# Side-chain swaps in a minibinder against an Aeromonas methyltransferase domain

The target is a methyltransferase domain-containing protein from Aeromonas.

Target sequence: MQKKEWEKGVLSEVQFWSSWVRERGGLWPRDFLDRLDPDLPLRGTLHDLVSSCDGTVITILDCGAGPLTILGKKHTNKRIKITAIDALADEYHKFNYPSPPPILTELCETEHILDSFAKNSFDITYARNTLDHSYDPIRCIMNMIEVTRPGGYIYIQHSANEAEHEKYNGMHQWNFCIENGSLYVWNKRERVDICDLIRGLVCVEAISENGSIHVDVIFRKL

Starting minibinder: LNFDYSDLKDESASDGEKQEHYQKFYNELLKVYEELKASDSPKALADLFDLAKNAIRAWIIIHQKATPEILKDYYSLIKKIHDEIGKRRKALQ

Computed backbone of the complex, before any changes:
């Protein structure tokens, strides 16, 4: 991605979130209110992953969290400690929130997690609809694996083939898809079989069906 | 395992020097792989896991800069390391 195109993508991303906060969630006001709720419960898969971790205090890293992490803050039986990171956090701090964010997003690029966080320091690392915006999504995935404790989980959620759908506009430069039972990261120049690349480092705990429009992948670090 | 990545990350090197650095690092990975593959030590599995991490990290650093031939060698080695890890894990069950 050329620097000029990347800079245009950054401005568009900041403008989108600025408008979203100004309009109190826009078309999704319940989502906005939920993210500001310090008592929002974990639900679904993330609840189950936290239940599967050893210990009573479970640490979660939300990679590319945006201005307000989508993660629930409460579990039925365990305490949750969330660290939220984003490359644009300094811009997000300038927004006029109607109440203080329960979790303040910290400035950190997913490509550079290990500059700020020790290896093996989180029970769960999570990324939702953010890795196609990164300069190097393969490095991001490897960093998420490295910062996760052995026996912990790496959970990636993404709309399939987003760069193709967006015609590579803005920050949408990478595609994720499920084929042949594996996660692929690709663009016009390259296509990488992620599960094959990292095969000895993780178990695939869950993976979407081939061709799914919603990529959902859980690795357990070995 | 302790690998020195400074040559792989040297942006000031010429294109030819960079390819030589990548080849040299590959040869170091391969040497360690052959030693571990031949080892009967119970520690070999943990060392193979660490070797896989180093090989993948190196591939990520170089994959947009290295020649196709060098990239193919790295990827093939990564696959061999994974296969050996799998064999040893299965043998422990």
């Amino acid at each position: 991605m050329q620097k000029k195109e990347w800079e245009k993508g950054v401005l568009s991303e900041v403008q989108f979130w600025s408008s979203w906060v100004r309009e109190r969630g826009g078309l999704w006001p319940r989502d906005f209110l939920d993210r500001l709720d310090p008592d929002l419960p974990l639900r679904g898969t993330l609840h189950d992953l936290v239940s599967s971790c050893d210990g009573t205090v479970i640490t979660i890293l939300d990679c590319g969290a945006g201005p307000l992490t989508i993660l629930g803050k409460k579990h039925t039986n365990k305490r949750i400690k969330i660290t939220a990171i984003d490359a644009l956090a300094d811009e997000y701090h300038k927004f006029n929130y109607p109440s203080p964010p329960p979790i303040l997003t910290e400035l950190c690029e997913t490509e550079h997690i290990l500059d700020s966080f020790a290896k093996n320091s989180f029970d769960i690392t999570y990324a939702r609809n953010t890795l196609d915006h990164s300069y190097d999504p393969i490095r991001c995935i490897m960093n998420m694996i490295e910062v996760t404790r052995p026996g912990g989980y790496i959970y990636i959620q993404h709309s399939a083939n987003e760069a193709e759908h967006e015609k590579y506009n803005g920050m949408h430069q990478w595609n994720f898809c499920i084929e042949n039972g594996s996660l692929y990261v690709w663009n016009k120049r390259e296509r990488v079989d992620i599960c094959d690349l990292i095969r000895g480092l993780v178990c695939v705990e869950a993976i979407s069906e081939n061709g799914s429009i919603h990529v959902d992948v859980i690795f357990r670090k070995l | 395992l302790n690998f020195d990545y400074s040559d792989l990350k040297d942006e000031s090197a010429s294109d030819g020097e960079k390819q030589e650095h990548y080849q040299k690092f590959y040869n170091e990975l391969l040497k360690v792989y052959e030693e571990l593959k031949a080892s009967d030590s119970p520690k070999a599995l943990a060392d193979l896991f660490d070797l896989a991490k180093n090989a993948i990290r190196a591939w990520i650093i170089i994959h947009q800069k290295a020649t196709p031939e060098i990239l193919k060698d790295y990827y093939s080695l990564i696959k061999k390391i994974h296969d050996e890890i799998g064999k040893r894990r299965k043998a422990l069950q």

All structures and outcomes here are computed predictions, with no measured affinity behind them.

1. What does I56V do to the starting design, our first baseline? The binder's I56, on helix 3, packs against the target's L197 and L201. The modelled interface deteriorates sharply, and the candidate finds no reliable pose. Valine is only one carbon smaller, which suggests that this hydrophobic patch needs a close fit.

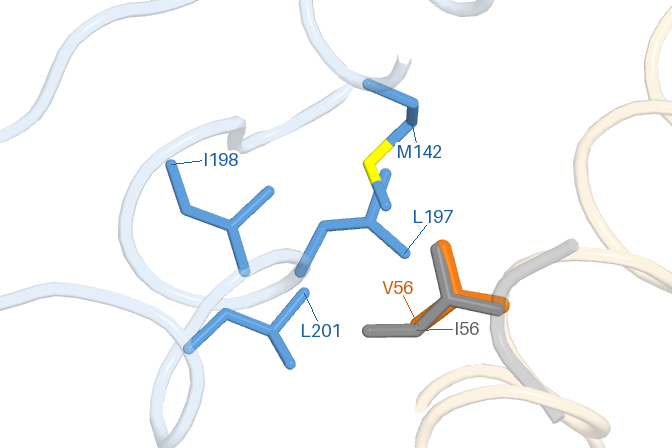
I56V beside the target's M142, L197, I198 and L201, with the old side chain gray, the new one orange and target residues blue. Only one of the repeated predictions is pictured each time, with dashes for its possible hydrogen bonds; only those that persist from model to model count as bonds in the text.

2. How does Y75V fare? On binder helix 4, Y75 hydrogen-bonds to the target's D196 and rests against D196 and L197. This candidate is predicted to bind worse. V75 keeps no consistent contact with the target, probably because it is short and has no polar group to offer the aspartate.

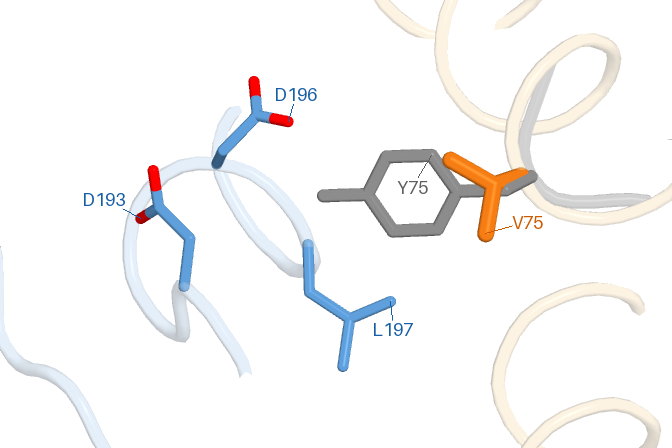
Y75V with target residues D193, D196 and L197.

3. What happens with W59F? W59 on binder helix 3 lies against the target's V192 and L197. The swap is predicted to destabilize the complex severely, leaving the binder's placement uncertain. Phenylalanine is still aromatic, but its single ring may cover too little of this nonpolar surface.

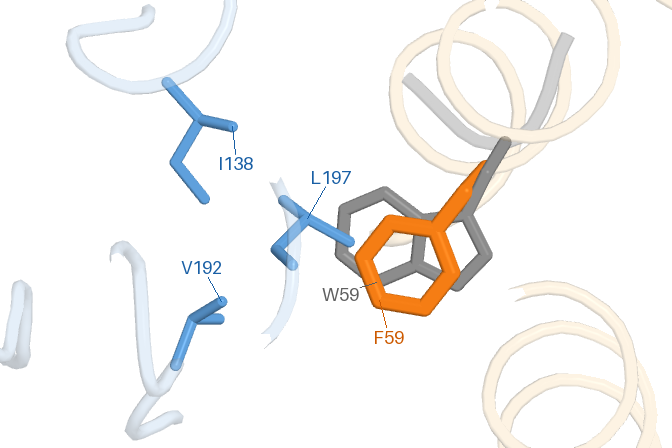
W59F with target residues I138, V192 and L197.

4. What is the effect of I78P? The binder's I78, in helix 4, only grazes the target's L197. The candidate comes out far behind in the prediction, with no dependable pose. So slight a contact hardly explains that. More likely, proline, which lacks a backbone NH, disturbs the helix.

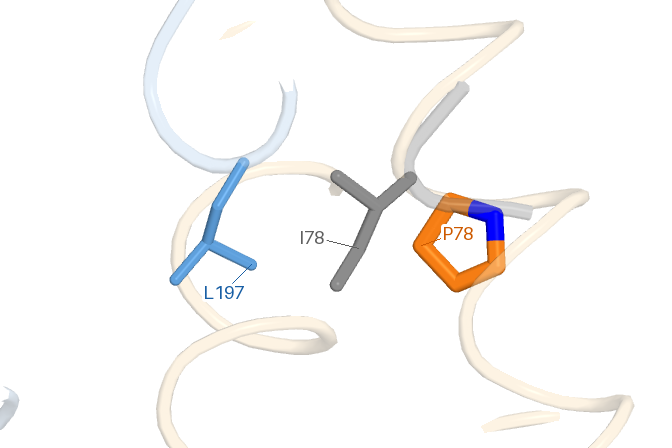
I78P, laid onto the baseline's pose, with the target's L197.

5. How does the complex respond to I60Y? I60, on binder helix 3, sits against the target's I138, R139 and M142. Binding is predicted to be much worse, and no convincing pose emerges. Tyrosine's long, rigid ring may not fit the space that isoleucine fills.

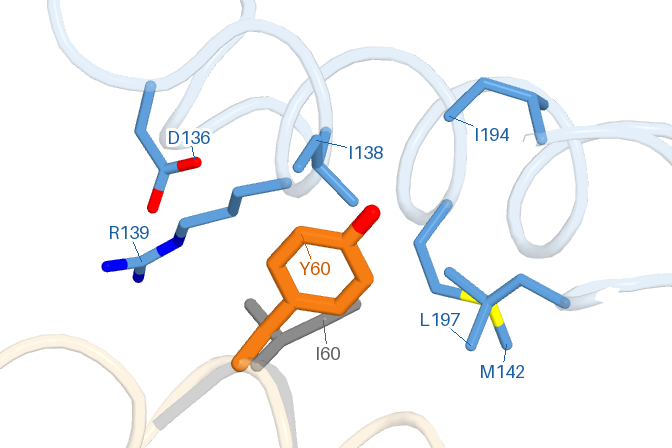
I60Y, laid onto the baseline's pose, with target residues D136, I138, R139, M142, I194 and L197.

6. What comes of K79Q? K79 on binder helix 4 makes only glancing contact with the target's R199. The modelled interface improves, and this candidate becomes the baseline. Q79 hydrogen-bonds to R199 and to the backbone of the target's D196. A neutral amide can both donate and accept hydrogen bonds, so it probably suits an arginine neighbor better than a positive lysine does.

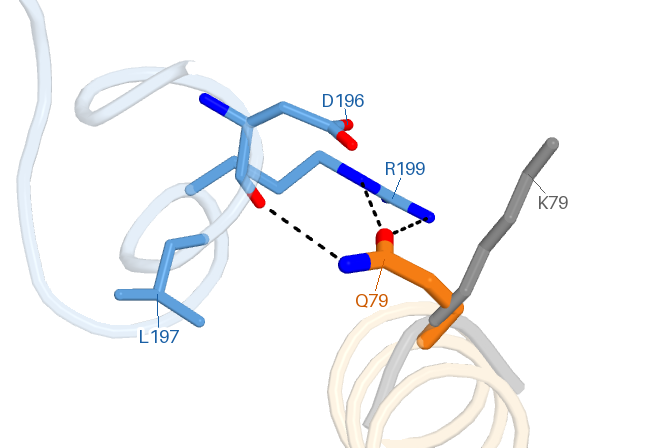
K79Q with target residues D196, L197 and R199.

7. Where does R89H leave the design? The binder's R89, on helix 4, hydrogen-bonds to the backbone of the target's G200 and leans on L222. The candidate underperforms badly in silico and cannot be placed with confidence. Histidine may simply be too short to reach these loop and helix-end partners.

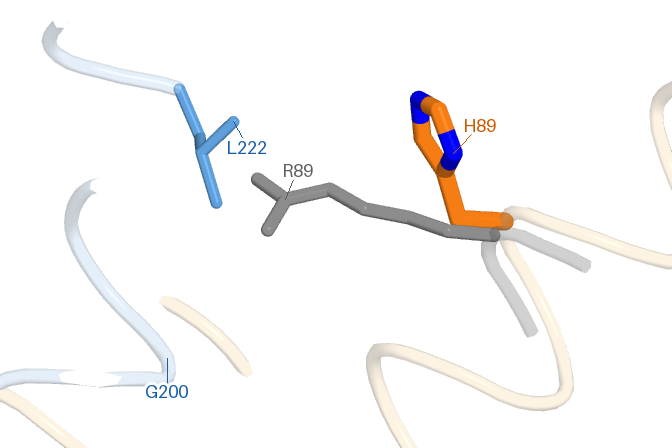
R89H with target residues G200 and L222.

8. What about Y75H? In the current baseline, the binder's Y75 hydrogen-bonds to the target's D196 and packs against L197. The swap comes out ahead in the prediction and joins K79Q in the baseline. H75 gives up the packing but keeps the hydrogen bond, and the binder's Q79 gains one to the D196 side chain. Together with the valine result, this suggests that a polar partner for D196 matters more here than hydrophobic bulk.

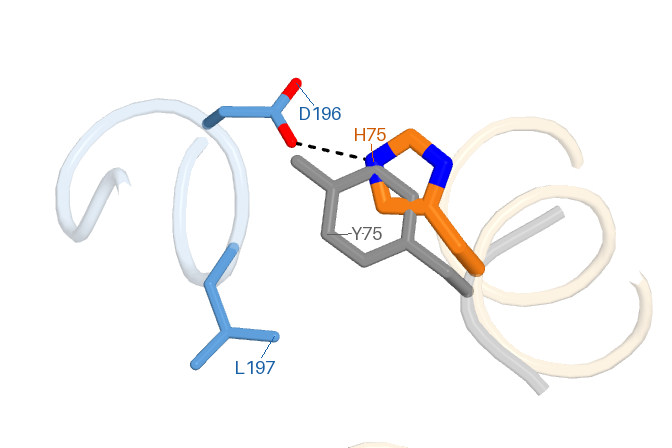
Y75H with target residues D196 and L197.

9. What does D83I change? D83, on binder helix 4, forms a salt bridge with the target's R199. The complex is predicted to be far less stable. I83 has no lasting target contact, and on helix 3 the binder's R57 loses its packing on the target's M142 and its hydrogen bond to N143. The salt bridge may help position the whole binder.

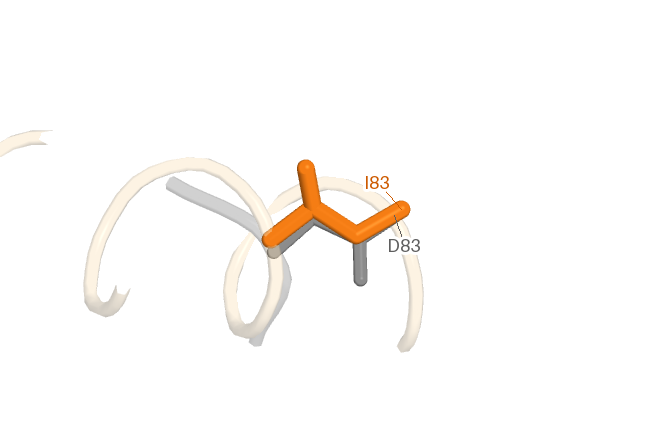
D83I, with the baseline binder laid onto the new pose and no target residue near enough to draw.

10. How does H63F play out? H63 on binder helix 3 hydrogen-bonds to the target's E190. The modelled interface deteriorates steeply, and the pose becomes unreliable. Phenylalanine keeps a ring but cannot form that hydrogen bond, so it would likely leave a greasy group facing a carboxylate.

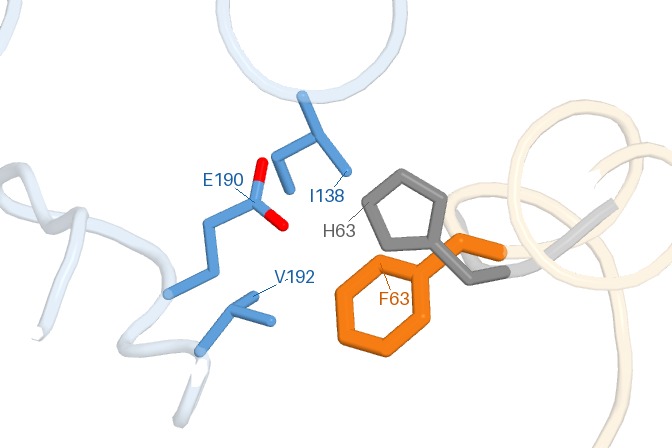
H63F, laid onto the baseline's pose, with target residues I138, E190 and V192.

11. What follows from D83E? The binder's D83 pairs with the target's R199, and glutamate carries the same charge on a longer side chain. The candidate is predicted to bind worse. E83 makes no persistent contact with the target, so the bridge seems to depend on geometry as well as charge.

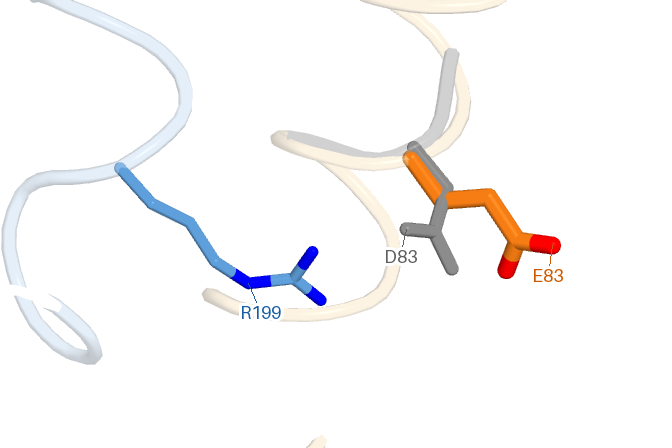
D83E with the target's R199.

12. How does H63N compare with the baseline? Here the binder's H63, hydrogen-bonded to the target's E190, gives way to a small amide. It falls far behind in the prediction. N63 only brushes E190, while the binder's I56 and R57 lose their packing on the target's L201 and M142, respectively. Polarity alone seems insufficient, and histidine's reach and shape probably count too.

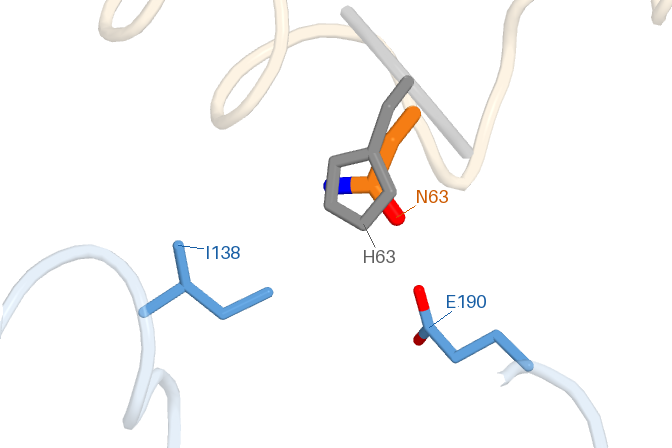
H63N with target residues I138 and E190.

13. What does D83W bring? A large aromatic ring replaces the binder aspartate that bridges to the target's R199. This candidate underperforms in silico. Tryptophan can stack against arginine, but W83 settles into no stable target contact. Every replacement tried here loses the salt bridge, though the contacts do not explain why isoleucine costs the most.

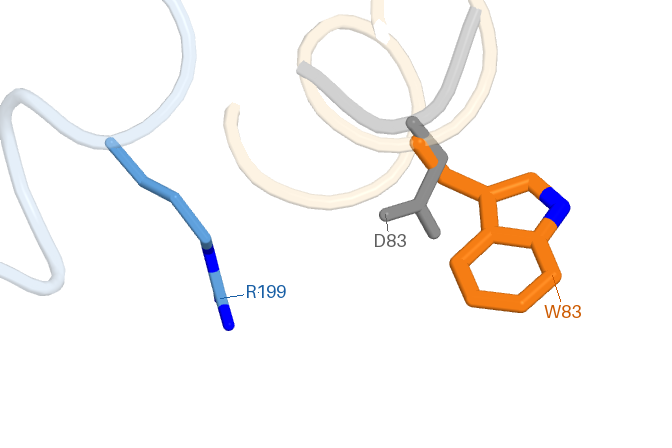
D83W with the target's R199.

14. How does R89N turn out? In this baseline, the binder's R89 packs against the target's L222. The swap is predicted to destabilize the complex greatly, and no trustworthy pose results. Like histidine, asparagine is shorter than arginine and lacks its dependable positive charge, and either difference could be responsible.

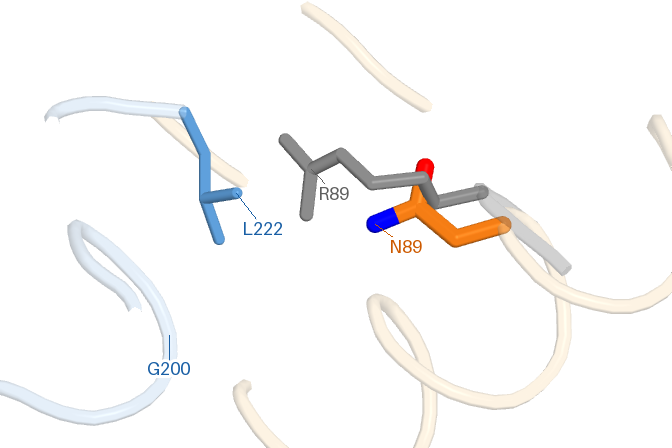
R89N with target residues G200 and L222.

15. What happens under I56R? The binder's I56 now nestles against the target's M142, L197 and L201. Predicted binding is much worse, with no well-defined pose. Arginine would push a long, charged side chain into a hydrophobic patch. Since valine also fared poorly, the site appears selective for both size and chemistry.

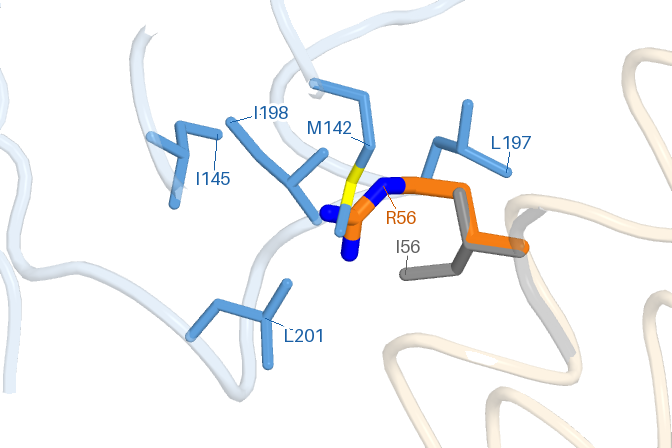
I56R, laid onto the baseline's pose, with target residues M142, I145, L197, I198 and L201.

16. What does the model make of I78W? The binder's I78 has just a light touch on the target's L197. The modelled interface deteriorates drastically, and the binder's position is left in doubt. The contacts offer little explanation. Tryptophan may crowd the interface or the binder's own core, so, like proline, it could disturb how helix 4 sits.

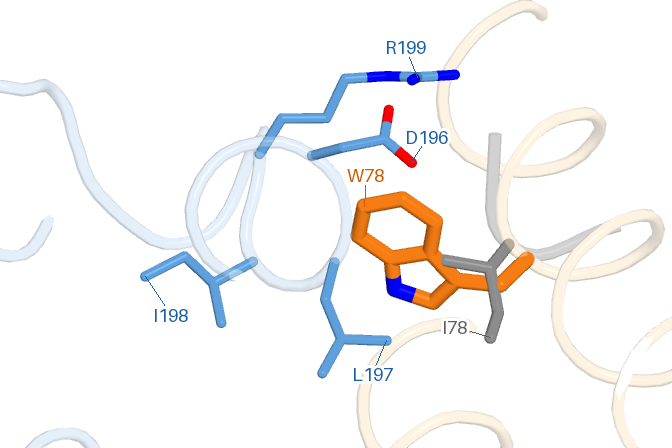
I78W with target residues D196, L197, I198 and R199.

17. What is the result of R57Y? R57 on binder helix 3 forms a salt bridge with the target's E146, hydrogen-bonds to N143 and packs on M142, while lying near the positive R139. The candidate outperforms the baseline in silico, and the swap is kept. Y57 preserves the M142 packing and the N143 bond, and adds a hydrogen bond to the M142 backbone. The binder's K53 leaves M142 and takes over the bridge to E146. The gain plausibly comes from easing repulsion with R139 while E146 still has a partner.

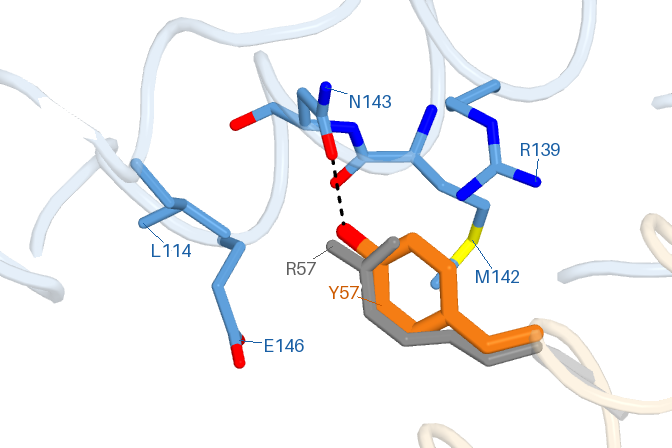
R57Y with target residues L114, R139, M142, N143 and E146.

The best design overall carries R57Y/Y75H/K79Q. It comes out far ahead of the start in the prediction, and its interface is modelled with confidence.

Final minibinder: LNFDYSDLKDESASDGEKQEHYQKFYNELLKVYEELKASDSPKALADLFDLAKNAIYAWIIIHQKATPEILKDYHSLIQKIHDEIGKRRKALQ

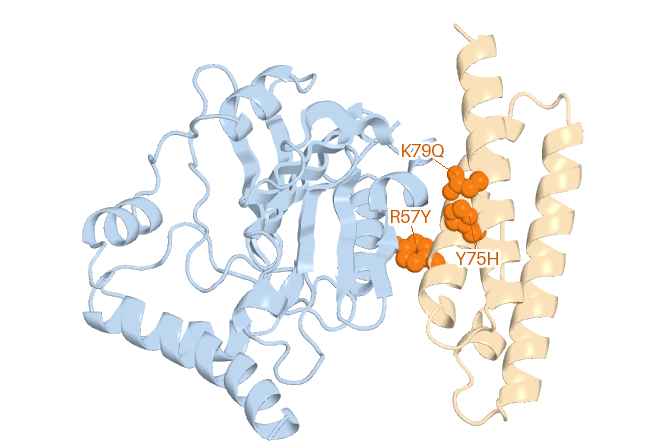
The whole final complex, with the target pale blue, the binder pale orange and the side chains that differ from the start as orange spheres.

So what does this target want from a binder? The predictions favor a closely fitted hydrophobic center on helix 3. Binder I56 covers the target's M142 and L197, W59 covers V192 and L197, and I60 meets I138, R139 and M142. Shrinking I56 or W59, putting a charge at 56 or enlarging I60 is expected to weaken binding greatly.

Around that center, the predictions favor polar side chains of the right length. Binder H63 pairs with the target's E190, H75 with D196, and D83 with R199, where even glutamate is a poor substitute. Next to the target's arginines R139 and R199, neutral hydrogen-bonding residues, Y57 and Q79, are preferred to the original positive ones. Binder F49, K53, Q64 and H82 also contact the target, but no swap tests them.

Finally, the predictions favor keeping the binder's long R89 against the target's L222, and avoiding proline or tryptophan at binder position 78, which seems to matter far more than its faint contact suggests.